# Fitting a minibinder to TusB

The starting design is a helical minibinder of 79 residues, modelled against the sulfurtransferase complex subunit TusB from Alishewanella.

Target sequence: MKLITLTQPRFELQMLSACCAPEDRILLRQDAVYLCLQADLSLPVPVLALASDVNWRQITPLAQVELIDDARWVALSAQAKQNLLWN

Starting binder: SIEEVINIVRNAKSLEEAREKLKELVENMSDEELEEMAKKTEAMVRIFEEEGPPSSMMLMPAFYFLLGLVLAEKKKRQQ

The two are predicted to dock like this:
């Protein structure tokens, strides 16, 4: 499982999709959590968002995302075979 | 394990208590556990630096302290 992290709400969907395998997960961090406001957000794998980043920005998620806390984020990052920061 | 580290940090009443419990955890590790913890701790510190720390104020300082503990203990055991 790769953990692919976005830190900005901008990304090239075609390139991101090419890098995703079915077991991979996308994590929204920092300003990328604003993507949660897109109710029709459609990404190639399940999407996680760091709850502390969401709450700091006072976002009420409309998209299908799983909120994870800091402890879960650290555990998941340690368990992933590869951690990718998608700039 | 990383889960044990996280639990120590979350449950500690002060930074000093967290540091004391982390020292105890490291001292009781086998050589194999210590080597694995060193690799995982270095990886987590790099993730914090590249992606930005979590909003939790204690996790990042705790992992930097743990890295120092683990590397010092490895060096001590090699002597």
């Amino acid at each position: 499982m790769k953990l692919i992290t976005l830190t900005q709400p901008r990304f090239e969907l075609q390139m991101l999709s090419a890098c995703c395998a079915p077991e991979d997960r996308i994590l929204l961090r920092q300003d990328a959590v604003y993507l949660c406001l897109q109710a029709d957000l459609s990404l190639p794998v399940p999407v996680l968002a760091l709850a502390s980043d969401v709450n700091w920005r006072q976002i009420t998620p409309l998209a299908q995302v799983e909120l994870i806390d800091d402890a879960r984020w650290v555990a998941l990052s340690a368990q992933a075979k590869q951690n990718l920061l998608w700039n | 394990s990383i889960e044990e580290v996280i639990n120590i940090v979350r449950n500690a009443k002060s930074l000093e208590e967290a540091r004391e419990k982390l020292k105890e955890l490291v001292e009781n590790m086998s050589d194999e556990e210590l080597e694995e913890m060193a690799k995982k701790t270095e990886a987590m510190v790099r993730i914090f630096e590249e992606e930005g720390p979590p909003s939790s104020m204690m996790l990042m300082p705790a992992f930097y302290f743990l890295l120092g503990l683990v590397l010092a203990e490895k060096k001590k055991r090699q002597q």

Binder helices 1, 3 and 4 gather around the target helix bearing W73, V74 and A78. The binder loop between helices 3 and 4 hydrogen-bonds to target R29, S52 and D70.

All structures and outcomes here are computed rather than measured, so real binding may differ. Each step modifies the parent sequence, the best design so far, and is compared with it.

## 1. I47E+G52Y+P54L

Binder I47 rests against target W73 and N83. In the loop, G52 makes a backbone hydrogen bond to target R29, while P54 meets target D70 and W73. What is the predicted verdict?

Unfavorable: weaker binding, with no reliable placement. Charge beside a tryptophan or a distorted loop could be responsible, but the substitutions cannot be separated.

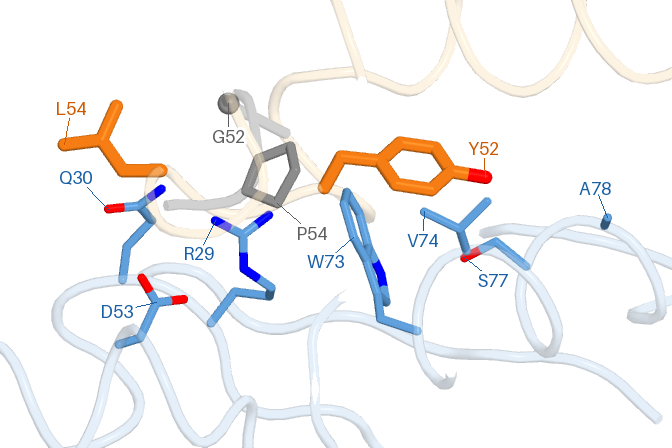
P54L and G52Y, laid onto the earlier pose near target R29 and W73, with old side chains gray, new ones orange and target residues blue. Throughout, dashed lines are the polar contacts of just the one model drawn; some don't hold up in repeat predictions, and the text doesn't count them.

## 2. E51Q

Binder E51, on helix 3, touches target T5. In which direction does E51Q push predicted binding?

Upward, and it is carried forward. Q51 keeps that contact and adds backbone hydrogen bonds to target R29 and Q30. A neutral amide may settle here more easily than a charge.

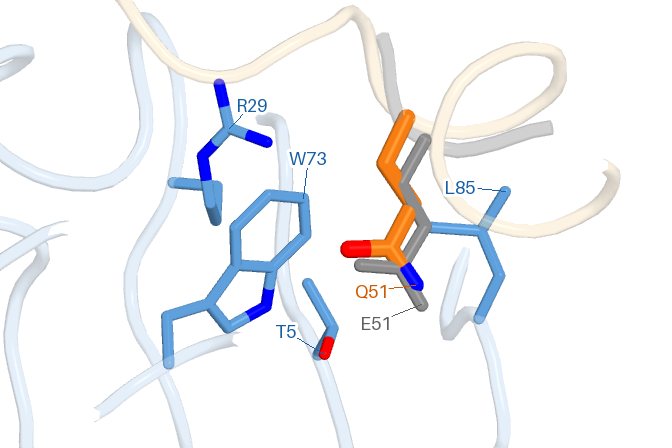
E51Q with target T5, R29, W73 and L85.

## 3. E3D+I6V+F63W

On binder helix 1, E3 grazes target Q79 and I6 meets target V74 and A75. F63, on helix 4, also contacts target V74. How does the variant fare in the model?

Far worse, with its position uncertain. Shrinking one neighbor of target V74 while enlarging another may spoil the fit.

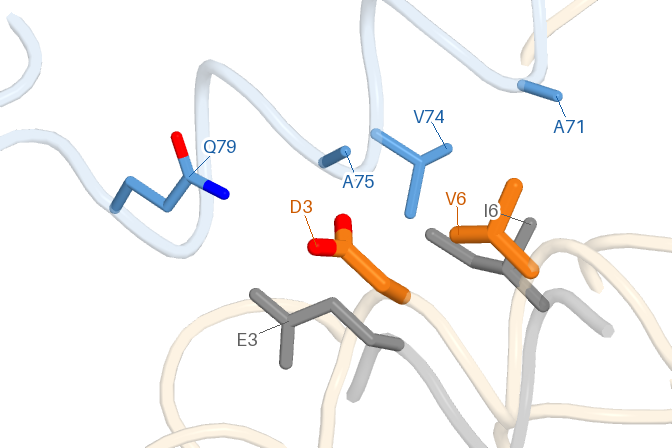
I6V and E3D with target A71, V74, A75 and Q79.

## 4. E50W

Binder E50, on helix 3, only brushes target L85. What is the expected consequence of E50W?

Decline. No dependable pose emerges, and so slight an original contact does not explain why.

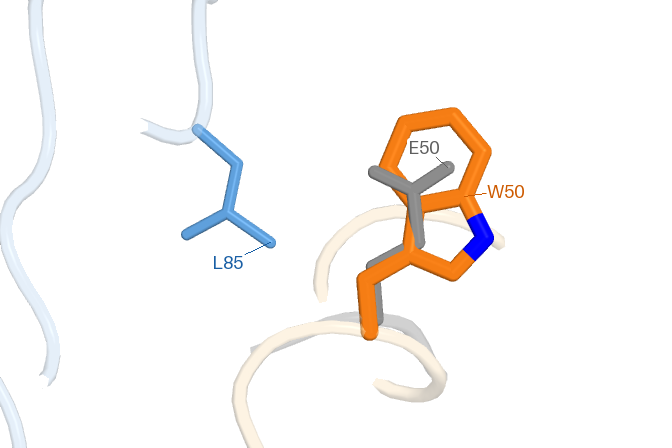
E50W beside target L85.

## 5. F48Y

Binder F48, on helix 3, lies against target W73 and V74. Is F48Y predicted to strengthen or weaken binding?

To weaken it greatly, leaving no trustworthy pose. Tyrosine adds only a hydroxyl, which probably lacks room or a polar partner in this hydrophobic patch.

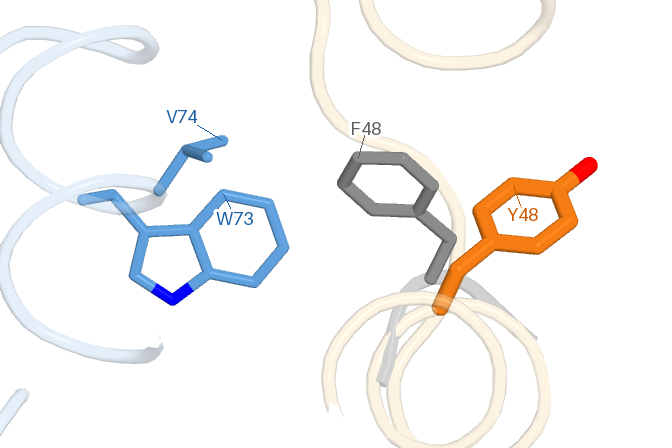
F48Y with target W73 and V74.

## 6. I6L

Binder I6 contacts target V74 and A75. Does I6L make the binder bind better?

Yes, predicted binding rises, and L6 stays. It also reaches target A71, although binder R10 loses that residue and binder S55 loses its hydrogen bond to target S52. Leucine branches farther from the backbone, which may suit this surface.

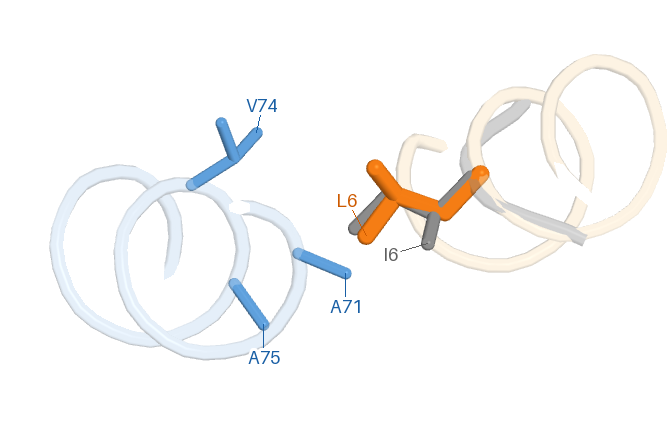
I6L with target A71, V74 and A75.

## 7. F48V+S55H

Binder F48 covers target W73 and V74, and loop residue S55 now hydrogen-bonds to target D70. What verdict does the model give?

Strongly unfavorable, with no settled placement. Valine probably leaves a gap where the ring was, though histidine may also disturb the loop.

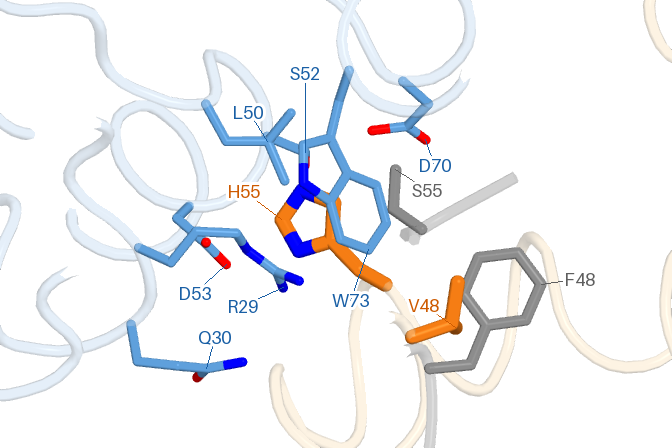
S55H and F48V, laid onto the earlier pose near target R29, D70 and W73.

## 8. L6I+M37Y+F63I

Binder L6 spans target A71, V74 and A75, and F63 meets target V74. M37, on helix 3, has no steady target contact. Which way does predicted binding move?

Sharply downward, and the pose becomes doubtful. Undoing the earlier gain at position 6 may contribute, as may losing the ring at 63.

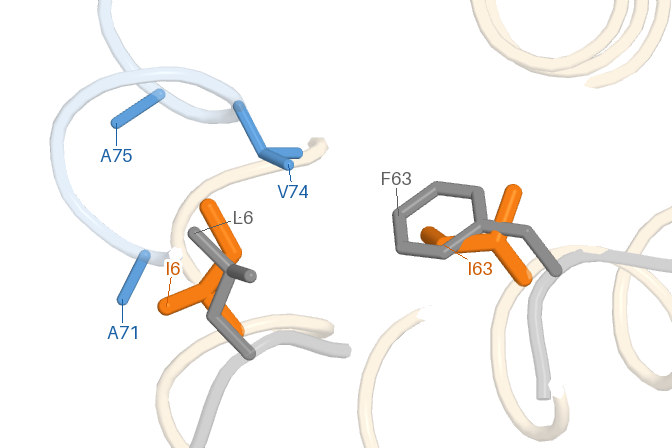
L6I and F63I with target A71, V74 and A75.

## 9. I2F+S56R

Binder I2, on helix 1, touches target A78, while the backbone of loop residue S56 bonds to target D70. How is this pair expected to fare?

Far worse, without a credible pose. Arginine might seem a natural partner for aspartate, but either bulky replacement could crowd the interface.

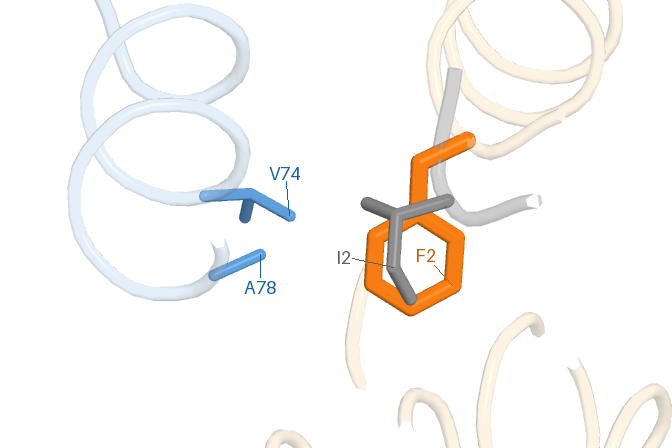
I2F with target V74 and A78.

## 10. G52R

Binder G52 bonds to target R29 through the loop backbone. What is the predicted consequence of G52R?

A steep decline, with no convincing placement. This turn may need glycine's flexibility or small size, which would also fit the result with tyrosine in step 1.

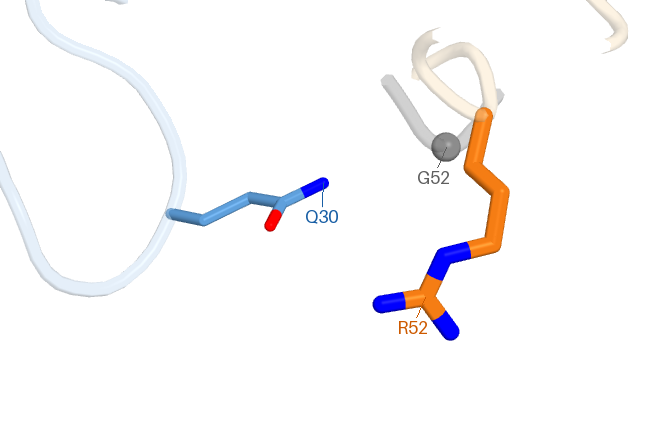
G52R beside target Q30.

## 11. I47V

Binder I47 sits against target W73 and N83. Should I47V strengthen or weaken binding?

It is predicted to weaken it. V47 keeps both partners, and binder Q51 and S55 even gain contacts with target L85 and S52, respectively. The contacts do not explain the loss, though valine may fill the space less fully.

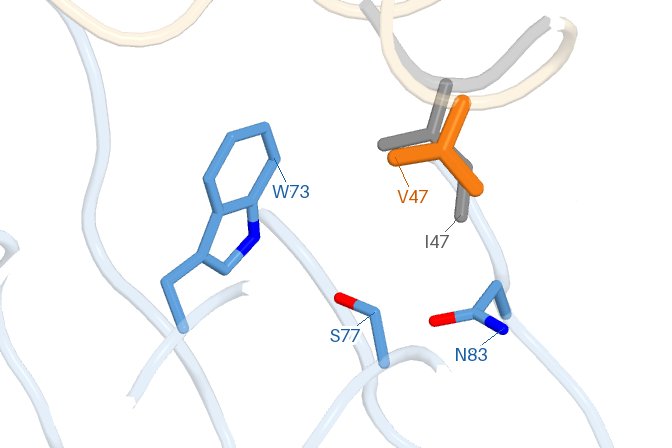
I47V with target W73, S77 and N83.

## 12. P53E+F63Y

Binder loop residue P53 now only skims target R29, and F63 leans on target V74. Does this pair improve predicted binding?

No, it falls steeply and the pose is uncertain. A hydroxyl near target V74 may be unwelcome, but the glutamate could also be responsible.

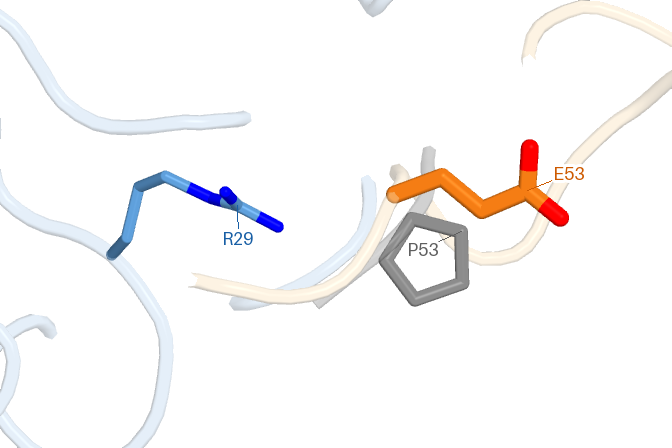
P53E beside target R29.

## 13. M37L+P53G

Binder M37 makes no lasting target contact, and P53 lightly touches target R29. What is the computed verdict?

Favorable: stronger binding, so both are kept. L37 still has no steady partner, and G53 grazes target R29 and W73. Binder Q51 gains target L85, while S55 loses a hydrogen bond to target D70 but keeps its backbone one. A more flexible loop may help, though neither substitution is tested alone.

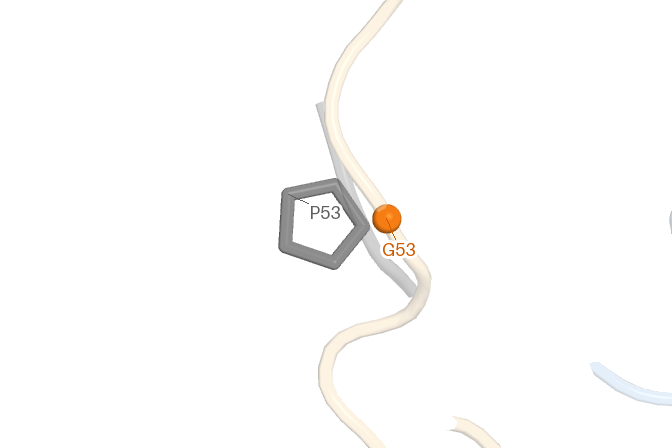
P53G, with no target residue close enough to be drawn.

## 14. F48Y

In the updated parent sequence, binder F48 still contacts target W73 and V74. Where does F48Y push predicted binding now?

Far downward again, with no reliable pose. The repeat supports the inference that this patch tolerates a hydroxyl poorly.

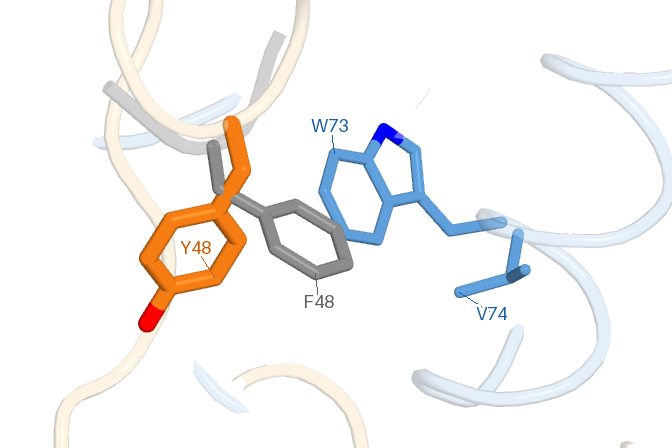
F48Y in the updated binder, with target W73 and V74.

## 15. R10H+S56N

Binder R10, on helix 1, no longer holds a steady target contact, and S56 makes a backbone bond to target D70. How does the pair fare in the prediction?

Better, and both enter the parent sequence. H10 has no steady partner, while N56 keeps the bond and also nestles against target D70. That closer fit may help, but credit cannot be assigned to either alone.

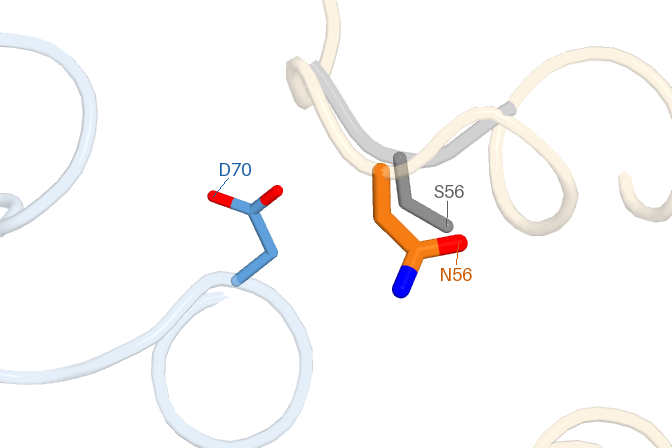
S56N beside target D70.

## 16. M44I

Binder M44, on helix 3, reaches target V74, S77 and A78. What consequence is expected from M44I?

Essentially none, so the parent sequence stands. I44 touches only target V74, suggesting that methionine's longer reach adds little.

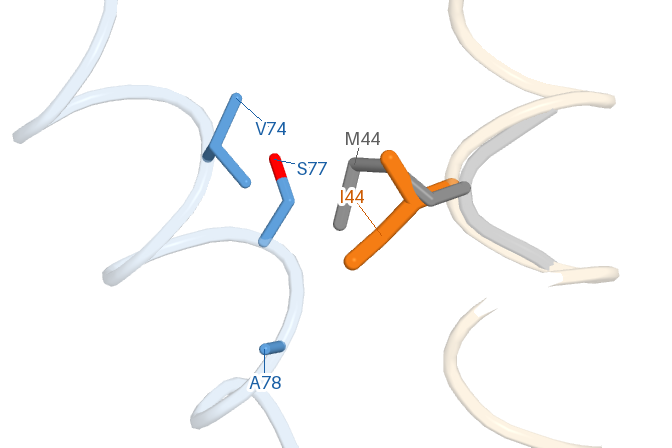
M44I with target V74, S77 and A78.

## 17. I47L+S55Y

Binder I47 meets target W73 and N83, and the S55 backbone bonds to target D70. Is this pair predicted to strengthen or weaken binding?

To weaken it. L47 keeps its partners, while Y55 retains the backbone bond, hydrogen-bonds to target R29 and D53, and contacts target L50, S52 and D53. Binder G53 and L59 gain contacts too, but binder K40 loses its hydrogen bond to the target A78 backbone. That loss or leucine's different shape may outweigh the additions.

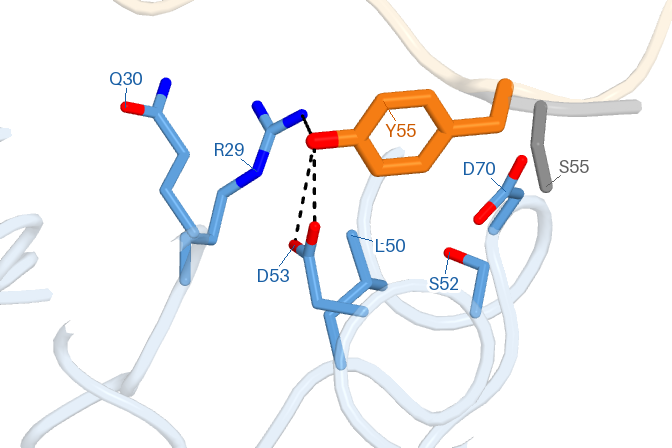
S55Y with target R29, Q30, L50, S52, D53 and D70.

## 18. A43I+M44I+M60N

Binder M44 touches target V74, S77 and A78. Neither A43 on helix 3 nor M60 on helix 4 has a steady target contact. Does the trio bind better in the model?

Yes, and all three are carried forward. I43 brushes target N83, I44 meets only target V74, and N60 has no steady partner. Since M44I alone changed little, the gain probably involves position 43 or 60, though the contacts hardly explain it.

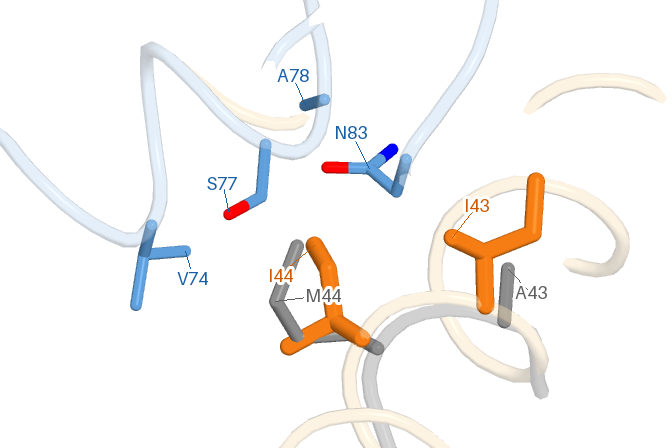
M44I and A43I with target V74, S77, A78 and N83.

## 19. I43V

Binder I43 makes glancing contact with target N83. What is the predicted verdict on I43V?

Indifferent: no real change, so I43 remains. Valine makes the same light contact, suggesting that the extra carbon matters little.

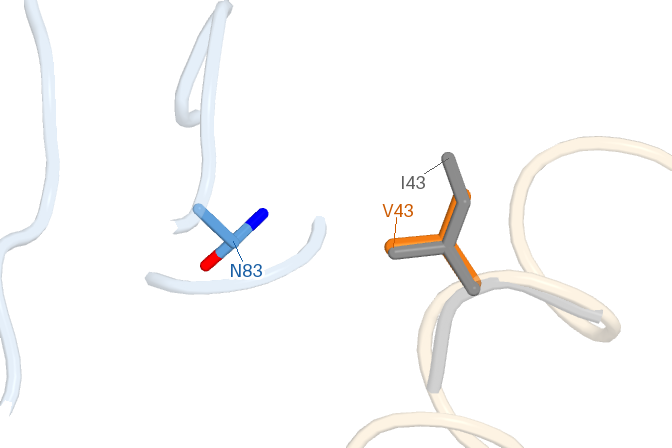
I43V beside target N83.

## What this target wants

The best design comes from step 18. It combines I6L+R10H+M37L+A43I+M44I+E51Q+P53G+S56N+M60N and is predicted to bind far better than the start, with a confidently modelled interface.

Final binder: SIEEVLNIVHNAKSLEEAREKLKELVENMSDEELEELAKKTEIIVRIFEEQGGPSNMMLNPAFYFLLGLVLAEKKKRQQ

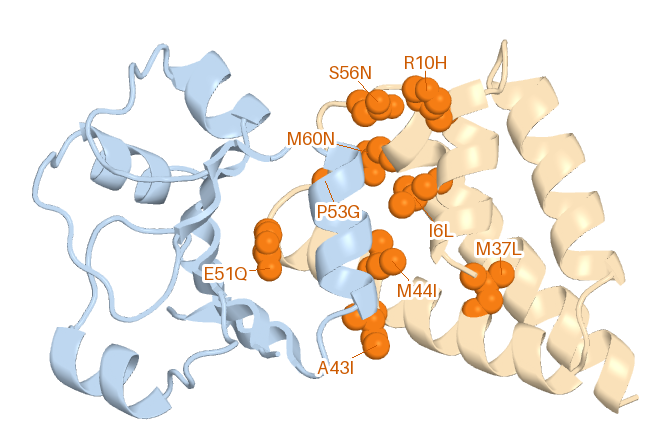
The final complex, with the target pale blue, the binder pale orange and side chains that differ from the start as orange spheres.

The predictions favor close hydrophobic cover of target W73, V74 and A78, supplied by binder I2, L6, I44, I47, F48, L59 and F63. Leucine is preferred to isoleucine at 6, isoleucine to valine at 47, and phenylalanine to tyrosine at 48, while 44 accepts methionine or isoleucine. F63 looks worth keeping, although it was only ever replaced alongside other residues.

Around this core, the predictions favor neutral glutamine at binder position 51, glycine at 52 and a compact loop, with P54 against target D70 and W73 and the backbones of S55 and N56 bonded to target D70. Binder K40 adds a hydrogen bond to the target A78 backbone.

They argue against a hydroxyl on the ring at 48, tryptophan at 50 and a large side chain at 52. Extra contacts alone do not guarantee stronger predicted binding.